Student: I have a starting design, an 85-residue minibinder, against a DUF2622 domain-containing protein from Xenorhabdus.
Target sequence: MASYLIRVELYGTGSDGYEKLHKRMTANQFSQSIRFPNGKWHRLPSGTYIGSSSMESIELAEKIRSMATPFSNKDPSIFVCTYSNWSASLYPEKQHTESGSGE
Starting design: MSKKAKKLMKKLLKAYTGAEYKLVISLLQKMMEKALKRNGRVTQKDVDAIREKLAEKAIENIKSEGERHEFLTMIFQVADAAANQ

The two are predicted to dock like this:
Amino acid sequence: MASYLIRVELYGTGSDGYEKLHKRMTANQFSQSIRFPNGKWHRLPSGTYIGSSSMESIELAEKIRSMATPFSNKDPSIFVCTYSNWSASLYPEKQHTESGSGE
Amino acid sequence: MSKKAKKLMKKLLKAYTGAEYKLVISLLQKMMEKALKRNGRVTQKDVDAIREKLAEKAIENIKSEGERHEFLTMIFQVADAAANQ
């Protein structure tokens, strides 16, 4: 079981293609947010995902290619690497549960 | 449903009591019941379909991606255990 960073670029599509990819990635337990050491979730850049897998990187990249291909006009670009030590400058995830519903 | 799946379901229901989570859990239960009626068991094809539908429902109802990710990680363990193969 390893932690993976996944970057996907789709071609010839607008936001609709990336929305469909997001649903597929979510169904496979990949997230566009990463939890910082302080416990708060922060949003990764567009087309960037993290998740855990017991697959080898070549197998995972092929799985991601299969998932992304229907949403891209030509072969999508896929990059997959394991990570353990990371640093980032990212915006905090938007808080939906605090949206003006106080007293 | 296997002993493991039942135990995980109890954990899930204890951890996630909000209405938005209950909608997704209810959908899981319906889909597993349908799979049992159709195939006599929950198959891997059923699990794949469950993952897609639960992800869609969770995106609609659980706005925080982090909260959604943690929830889906646990609820998918229930589905996997129910398939037990």
How does it sit on the target?

Tutor: Through helices 3 and 4 and the loop between them. In helix 3, the binder's Arg51 hydrogen-bonds to the target's Gln29 and to the backbone of Ala27, Glu52 forms a salt bridge with Arg24, Ala55 packs on Thr26 and Ala27, and Ile59 packs on Lys23 and Thr26. In the loop, Lys63 lies against His96 and Ser64 hydrogen-bonds to Glu93. In helix 4, Glu65 forms a salt bridge with Arg43, packs on Gln32 and Ser33, and bonds to the backbone of Gln32. The backbones of Glu65 and Gly66 both bond to Glu93. His69 packs on Gln29 and Ser31, Glu70 pairs with Arg35 and packs on Trp41, and Phe76 covers Ala27 and Gln29. The structures are computed, not measured, and every verdict on binding is a forecast read from a modelled interface.

Student: Take the mutant I59Q+E65D, with one replacement in helix 3 and one at the start of helix 4. Is the interaction with the target likely to be reinforced?

Tutor: No, it is likely undermined, and by a large margin, so the working design stays as it was. The model finds no dependable placement for either new side chain. Gln59 puts a polar group where Ile59 packed on Lys23 and Thr26, which may cost some greasy contact. Asp65 keeps the negative charge but is shorter. The two effects can't be separated.

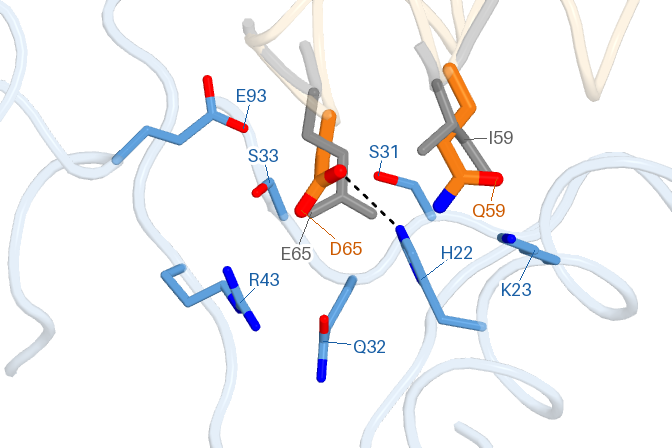
Close-up of I59Q+E65D, with the old side chains gray, the new ones orange and the target's residues, including Lys23, Thr26, Arg43 and Glu93, blue. Here and below, any dashes link polar atoms that lie close in one sampled model; the text follows the consensus of the predictions, so the two can differ.

Student: I would like to ask whether E56M+S64P+H69F, spread over helix 3, the loop and helix 4, is bad news for binding.

Tutor: Yes, the prediction is very bad news, and none of the three is kept. Met56 packs on Lys23, which Glu56 only grazed, and Phe69 adds Trp41 to the old contacts with Gln29 and Ser31. But Pro64 merely brushes Glu93, Lys94 and His96, and Arg51 loses its bond to the backbone of Ala27. Proline's side chain has no polar group to replace serine's hydroxyl, which probably matters here, though the mutant doesn't isolate it.

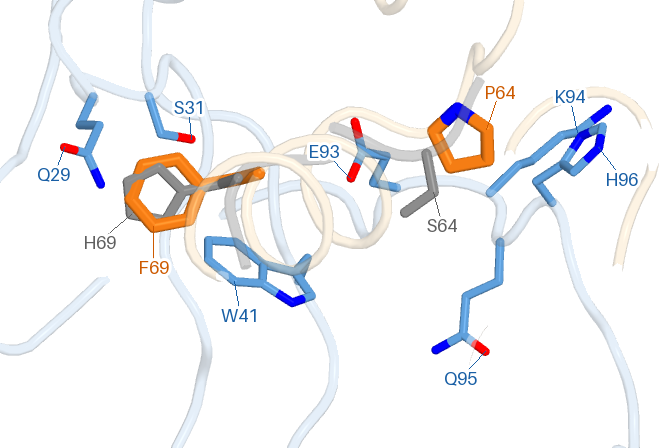
Close-up of S64P and H69F, near the target's Gln29, Trp41, Glu93 and His96.

Student: Does S64N+H69G+F76A, in the loop and along helix 4, make this binder stickier to the target?

Tutor: No, it is predicted to be much less sticky, and the working design is unchanged. None of the three new residues has a trustworthy position, so individual contacts can't be read. Glycine and alanine are far smaller than the histidine and phenylalanine that covered Gln29 and its neighbours, so lost packing is a reasonable suspicion.

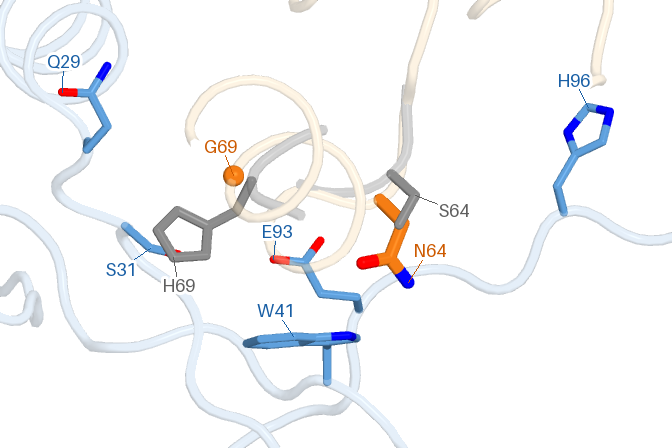
Close-up of S64N and H69G, near the target's Gln29, Ser31, Glu93 and His96.

Student: Next is R51Q+E56D+E70Q, two replacements in helix 3 and one in helix 4. Is the interaction likely to be reinforced?

Tutor: No, it is likely undermined, plainly rather than drastically, and the replacements are dropped. Gln51 only grazes Ala27, where Arg51 had hydrogen bonds to Gln29 and to Ala27's backbone. Gln70 only skims Arg35 and Trp41. Glutamine is neutral, so it can't form Glu70's salt bridge with Arg35. Position 56 grazes Lys23 both before and after, so it offers no clue.

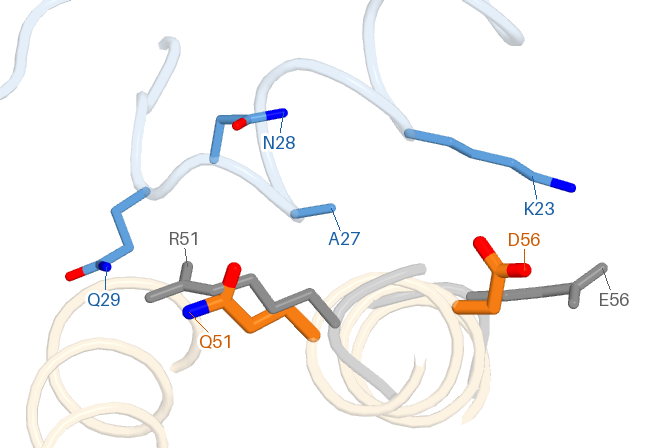
Close-up of R51Q and E56D, near the target's Lys23, Ala27 and Gln29.

Student: Is A55M+K63R, in helix 3 and the loop, bad news for the binding of the binder?

Tutor: Yes, a heavy loss is expected, and the working design stands. Neither new side chain settles in the model. Ala55 sits close against Thr26 and Ala27, so the bulkier methionine may not fit. Arg63 keeps lysine's positive charge beside His96, so charge gives no obvious reason for the loss.

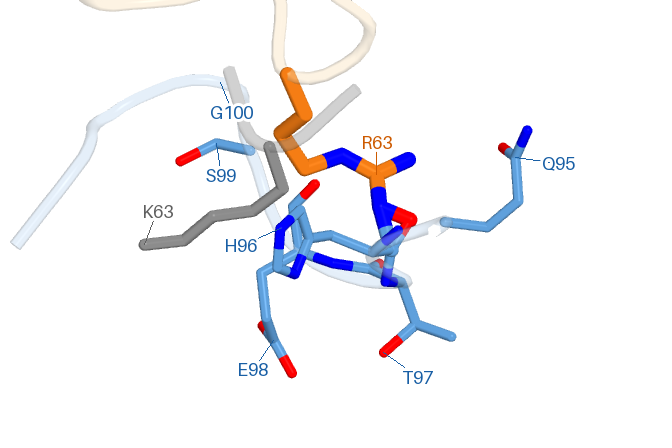
Close-up of K63R, near the target's Gln95, His96 and Thr97.

Student: Does I59D+E65W+F76M, one replacement in helix 3 and two in helix 4, make the binder stickier?

Tutor: No, far less sticky by prediction, and nothing carries over. The new contacts are too uncertain to describe. Asp59 places a charge where isoleucine packed on Lys23 and Thr26, while Trp65 lacks the charge that Glu65 offered Arg43. Either could hurt, and so could the change at Phe76.

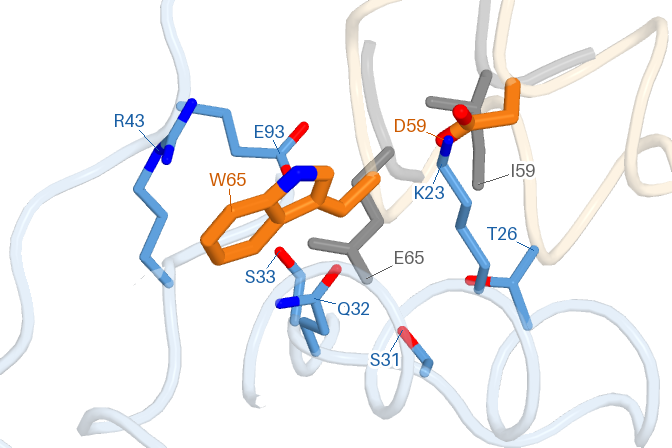
Close-up of I59D and E65W, near the target's Lys23, Thr26, Gln32 and Arg43.

Student: Now R68M+E70N+L72V, all in helix 4. Is the interaction with the target likely to be reinforced?

Tutor: No, it is likely undermined, and strongly, so the working design remains. Arg68 only grazed His22 and Thr26, and Leu72 only grazed Thr26. Glu70 had more to lose, namely its salt bridge with Arg35 and its packing on Trp41. Asparagine is neutral and can't restore that charge pairing. Since the model places none of the new residues firmly, this remains an inference.

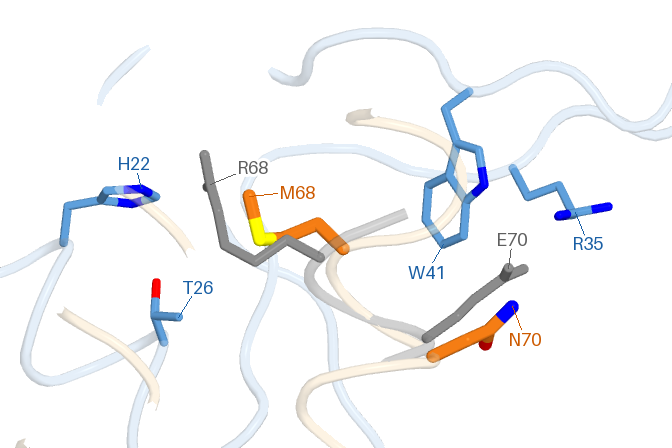
Close-up of R68M and E70N, with the mutant laid onto the earlier design's pose, near the target's His22, Thr26, Arg35 and Trp41.

Student: I would like to ask about the loop pair K63I+S64Y. Is it bad news for binding?

Tutor: Yes, very bad news according to the prediction, and the pair is discarded. Tyr64 packs on Lys94, Gln95 and His96, and Arg68 picks up a hydrogen bond to His22. Against that, Ile63 has no lasting contact with the target, and Ser64's bond to Glu93 is gone. The new aromatic packing apparently doesn't make up for what is lost.

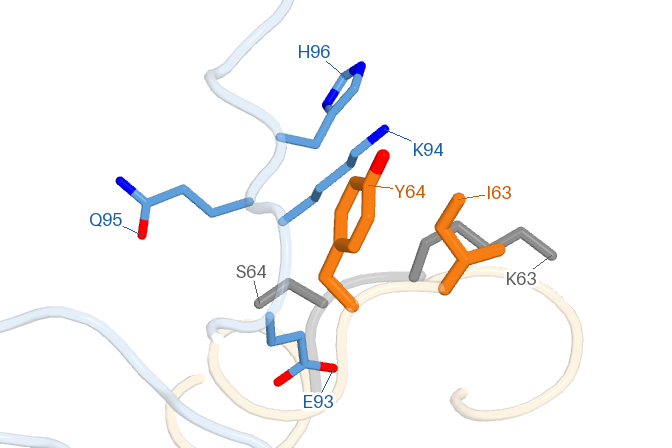
Close-up of K63I and S64Y, near the target's Glu93, Lys94, Gln95 and His96.

Student: Does S64V+E65M+E70S, one replacement in the loop and two in helix 4, make this binder stickier to the target?

Tutor: No, much less sticky in the forecast, and the working design is kept. Again the model can't place the new side chains reliably. Two negative charges that faced Arg43 and Arg35 disappear, and valine can't hydrogen-bond to Glu93 through its side chain. Lost polar pairing is the likely theme, with no way to divide the blame.

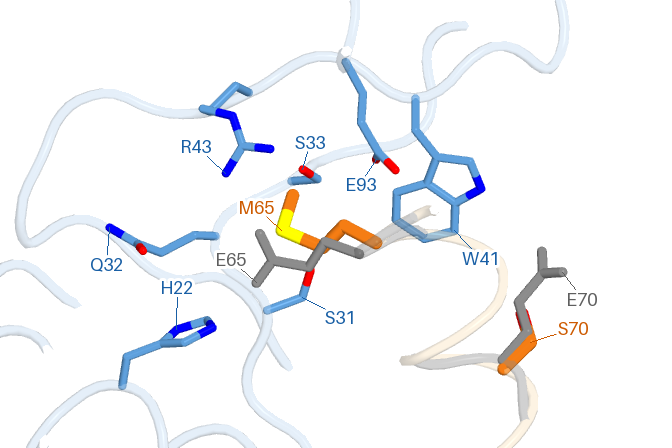
Close-up of E65M and E70S, with the mutant laid onto the earlier design's pose, near the target's Gln32, Trp41, Arg43 and Glu93.

Student: What about S64T+E70K+F76K, in the loop and helix 4? Is the interaction likely to be reinforced?

Tutor: No, a severe weakening is predicted, and none of it is adopted. No new contact can be read with confidence. Lys70 would set a positive charge near Arg35, where Glu70 supplied a negative one, so repulsion is a plausible reason. Thr64 keeps a hydroxyl like serine's, but this mutant can't show whether it would be tolerated alone.

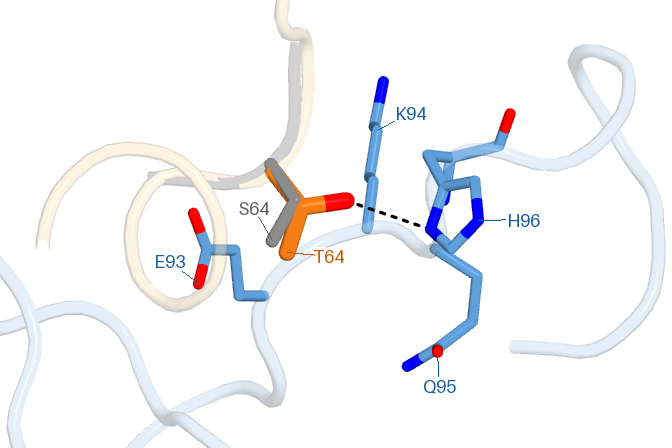
Close-up of S64T, near the target's Glu93, Lys94, Gln95 and His96.

Student: Is E56Y+E65Y+F76L, in helix 3 and at both ends of the helix 4 contact, bad news for binding?

Tutor: Yes, the predicted drop is large, and the working design stays put. Tyr56 gains packing on Lys23. Tyr65 still touches Gln32 and Arg43, and its backbone still bonds to Glu93, but tyrosine's neutral ring can't form the salt bridge with Arg43. Leu76 keeps Gln29 and loses Ala27. Fewer good contacts in helix 4 may outweigh the gain at position 56.

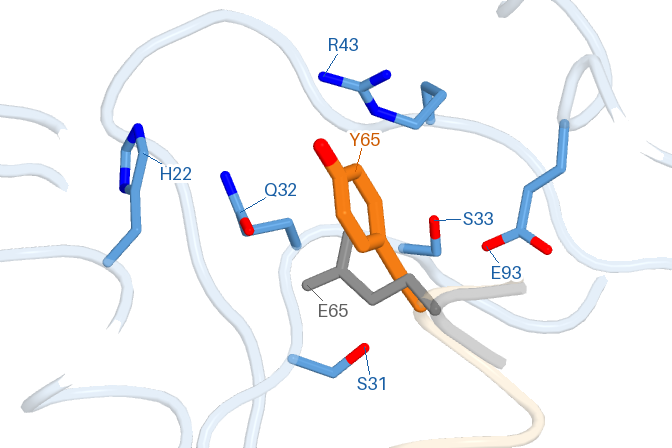
Close-up of E65Y, near the target's Gln32, Ser33, Arg43 and Glu93.

Student: Does E52W+A55Y+K63S, two replacements in helix 3 and one in the loop, make the binder stickier?

Tutor: No, it is expected to be far less sticky, and the mutant is set aside. The modelled positions are too unsure to list contacts. Two large aromatic rings replace Glu52, which paired with Arg24, and the small Ala55, which lay on Thr26 and Ala27. Crowding is a fair guess.

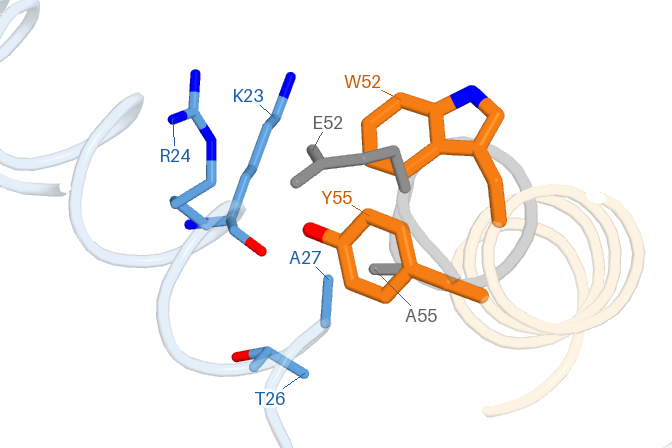
Close-up of E52W and A55Y, near the target's Lys23, Arg24, Thr26 and Ala27.

Student: Consider G66Y+T73Y, both in helix 4. Is the interaction with the target likely to be reinforced?

Tutor: No, it is likely undermined, again by a wide margin, and the working design doesn't change. Gly66 bonds to Glu93 through its backbone and has no side chain, so a tyrosine there may force the surfaces apart. Thr73 only grazed Gln29. Neither tyrosine has a reliable modelled position.

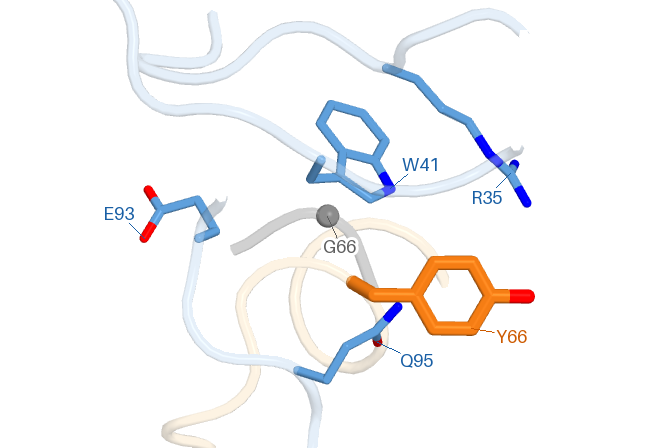
Close-up of G66Y, near the target's Arg35, Trp41, Glu93 and Gln95.

Student: I would like to ask whether S64N+G66K+F76N, in the loop and helix 4, is bad news for the binding of the binder.

Tutor: Yes, seriously bad news by prediction, and all three are dropped. The model is unsure of every new side chain. Lys66 would be drawn to Glu93 by charge, yet it also brings bulk to a position that had none. Asn76 is polar and smaller than the phenylalanine that packed on Ala27 and Gln29. Any of these could contribute.

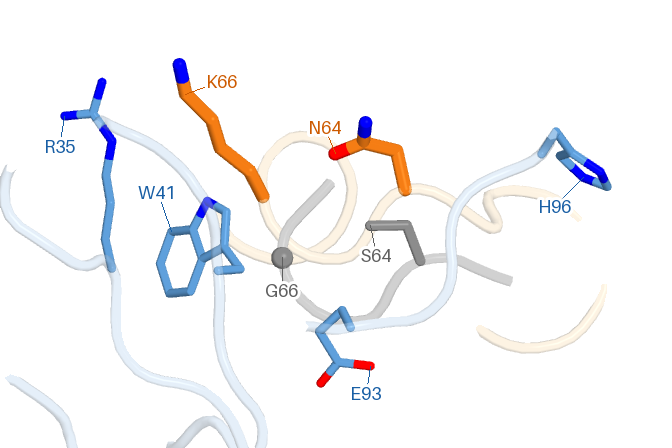
Close-up of S64N and G66K, near the target's Arg35, Trp41, Glu93 and His96.

Student: Does E52L+R68K, in helices 3 and 4, make this binder stickier to the target?

Tutor: Yes, stickier by a plain margin in the prediction, so both replacements join the working design. Leu52 packs on Arg24 in place of Glu52's salt bridge, and Lys68 grazes His22 and Thr26 just as Arg68 did. Glu65 loses its bond to the backbone of Gln32. Leucine can pack on the carbon chain of an arginine, but the contacts alone don't explain why the trade pays.

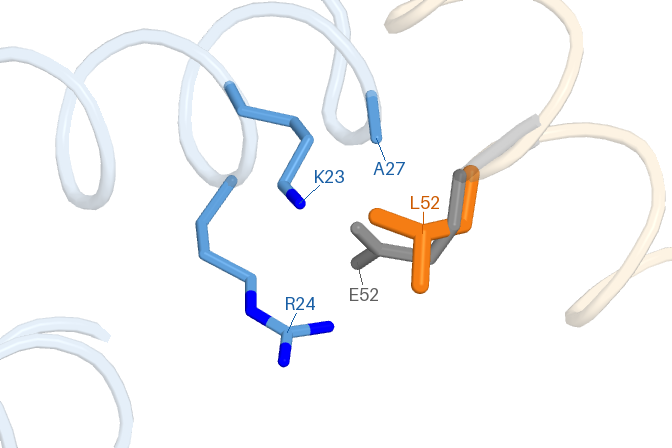
Close-up of E52L, near the target's Lys23, Arg24 and Ala27.

Student: On that new working design comes K7L+K14A+K63P, two replacements in helix 1 and one in the loop. Is the interaction likely to be reinforced?

Tutor: Yes, likely reinforced, by a plain step, and all three are carried forward. Lys63 had no steady contact in the working design, whereas Pro63 packs on His96. That nonpolar contact may help. Positions 7 and 14 touch nothing on the target before or after, so any contribution from them would be indirect, and the mutant doesn't separate the three.

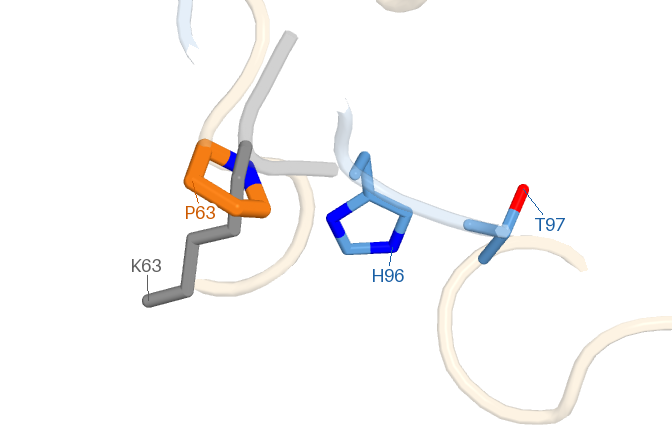
Close-up of K63P, near the target's His96 and Thr97.

Student: Is R51V+H69T, in helices 3 and 4, bad news for binding?

Tutor: Yes, a large loss is predicted, and the working design is retained. Val51 packs on Ala27 but can't make Arg51's hydrogen bonds to Gln29 and to Ala27's backbone, which is the likeliest cost. Thr69 still packs on Gln29 and Ser31. Glu67 gains a bond to Trp41 and Lys68 packs on Thr26, while Phe76 lets go of Ala27.

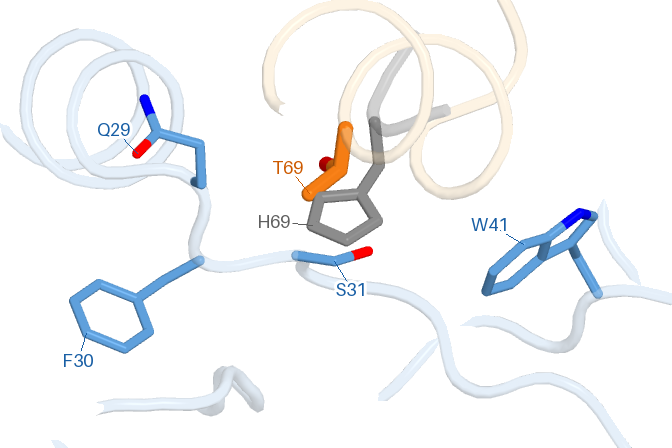
Close-up of H69T, near the target's Gln29, Phe30, Ser31 and Trp41.

Student: Does A15G+L52E, in helices 1 and 3, make the binder stickier?

Tutor: No, less sticky by a plain margin in the forecast, so Ala15 and Leu52 stay. Glu52 regains the salt bridge with Arg24 in place of leucine's packing, yet the prediction still falls. That agrees with leucine suiting position 52, but A15G clouds the comparison. Position 15 doesn't touch the target, though glycine tends to make a helix less stable.

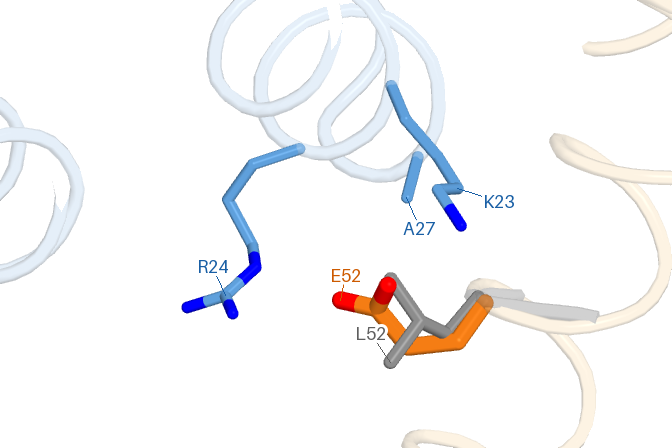
Close-up of L52E, near the target's Lys23, Arg24 and Ala27.

Student: Then there is L28F+N61I+D80E, in helices 2, 3 and 4. Is the interaction with the target likely to be reinforced?

Tutor: Yes, likely reinforced, by a plain margin, and all three enter the working design. None of these positions has a steady contact with the target, before or after. Elsewhere, Arg51 now also packs on Ala27, while Leu52 no longer packs on Arg24. The contacts don't account for the gain. An effect on the binder's own fold is possible but unproven.

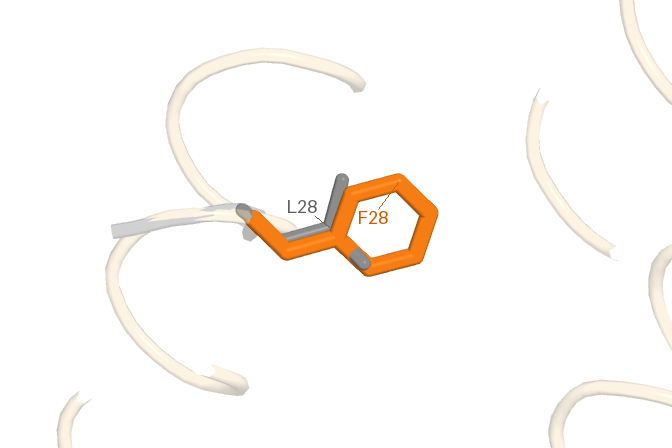
Close-up of L28F, where no target residue is close enough to be drawn.

Student: Where does that leave the design?

Tutor: The working design is now the best overall, predicted to be far better than the start. It carries K7L, K14A, L28F, E52L, N61I, K63P, R68K and D80E. In its modelled interface, Glu56 forms a salt bridge with Lys23, Ile59 also reaches His22, and Glu65 bonds to His22 instead of pairing with Arg43.
Final design: MSKKAKLLMKKLLAAYTGAEYKLVISLFQKMMEKALKRNGRVTQKDVDAIRLKLAEKAIEIIPSEGEKHEFLTMIFQVAEAAANQ

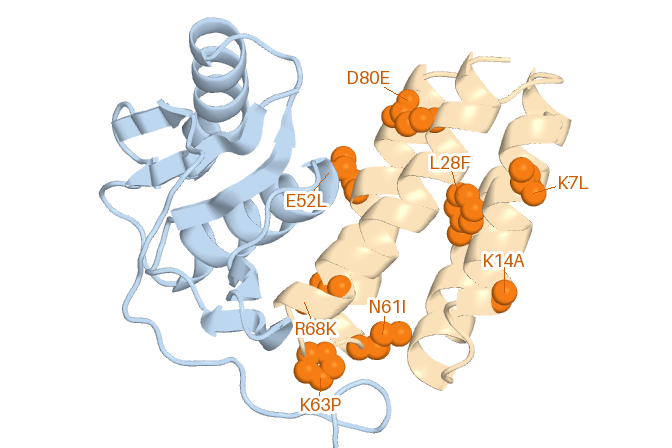
The whole final complex, with the target pale blue, the binder pale orange and the side chains that differ from the start shown as orange spheres.

Student: So what does this target want from a binder?

Tutor: In helix 3, the predictions favor a long, hydrogen-bonding arginine at 51 for Ala27 and Gln29, a small alanine at 55, and a greasy isoleucine at 59 against Lys23 and Thr26. Leucine looks better than glutamate at 52, though never tested alone, and tryptophan there sat in a much weaker mutant.

In the loop, they favor proline at 63, by His96, and serine at 64, bonding to Glu93. Every replacement of Ser64 came in a much weaker mutant, even threonine, but always with company.

In helix 4, they favor glutamate at 65, glycine at 66 with its backbone on Glu93, histidine at 69, glutamate at 70 for Arg35 and Trp41, and phenylalanine at 76 over Ala27 and Gln29. Asp65 did no better than the neutral choices, so charge may not be all that matters there.

What to avoid, then, is bulk at 55 and 66, polar or charged groups at 59, and loss of the negative charge at 70. Most of these replacements were made together, so each lesson is a lean, not a proof. Positions away from the target deserve attention too, since one of the predicted gains came with no new direct contact from any replaced residue. Whether the final design truly binds remains unknown.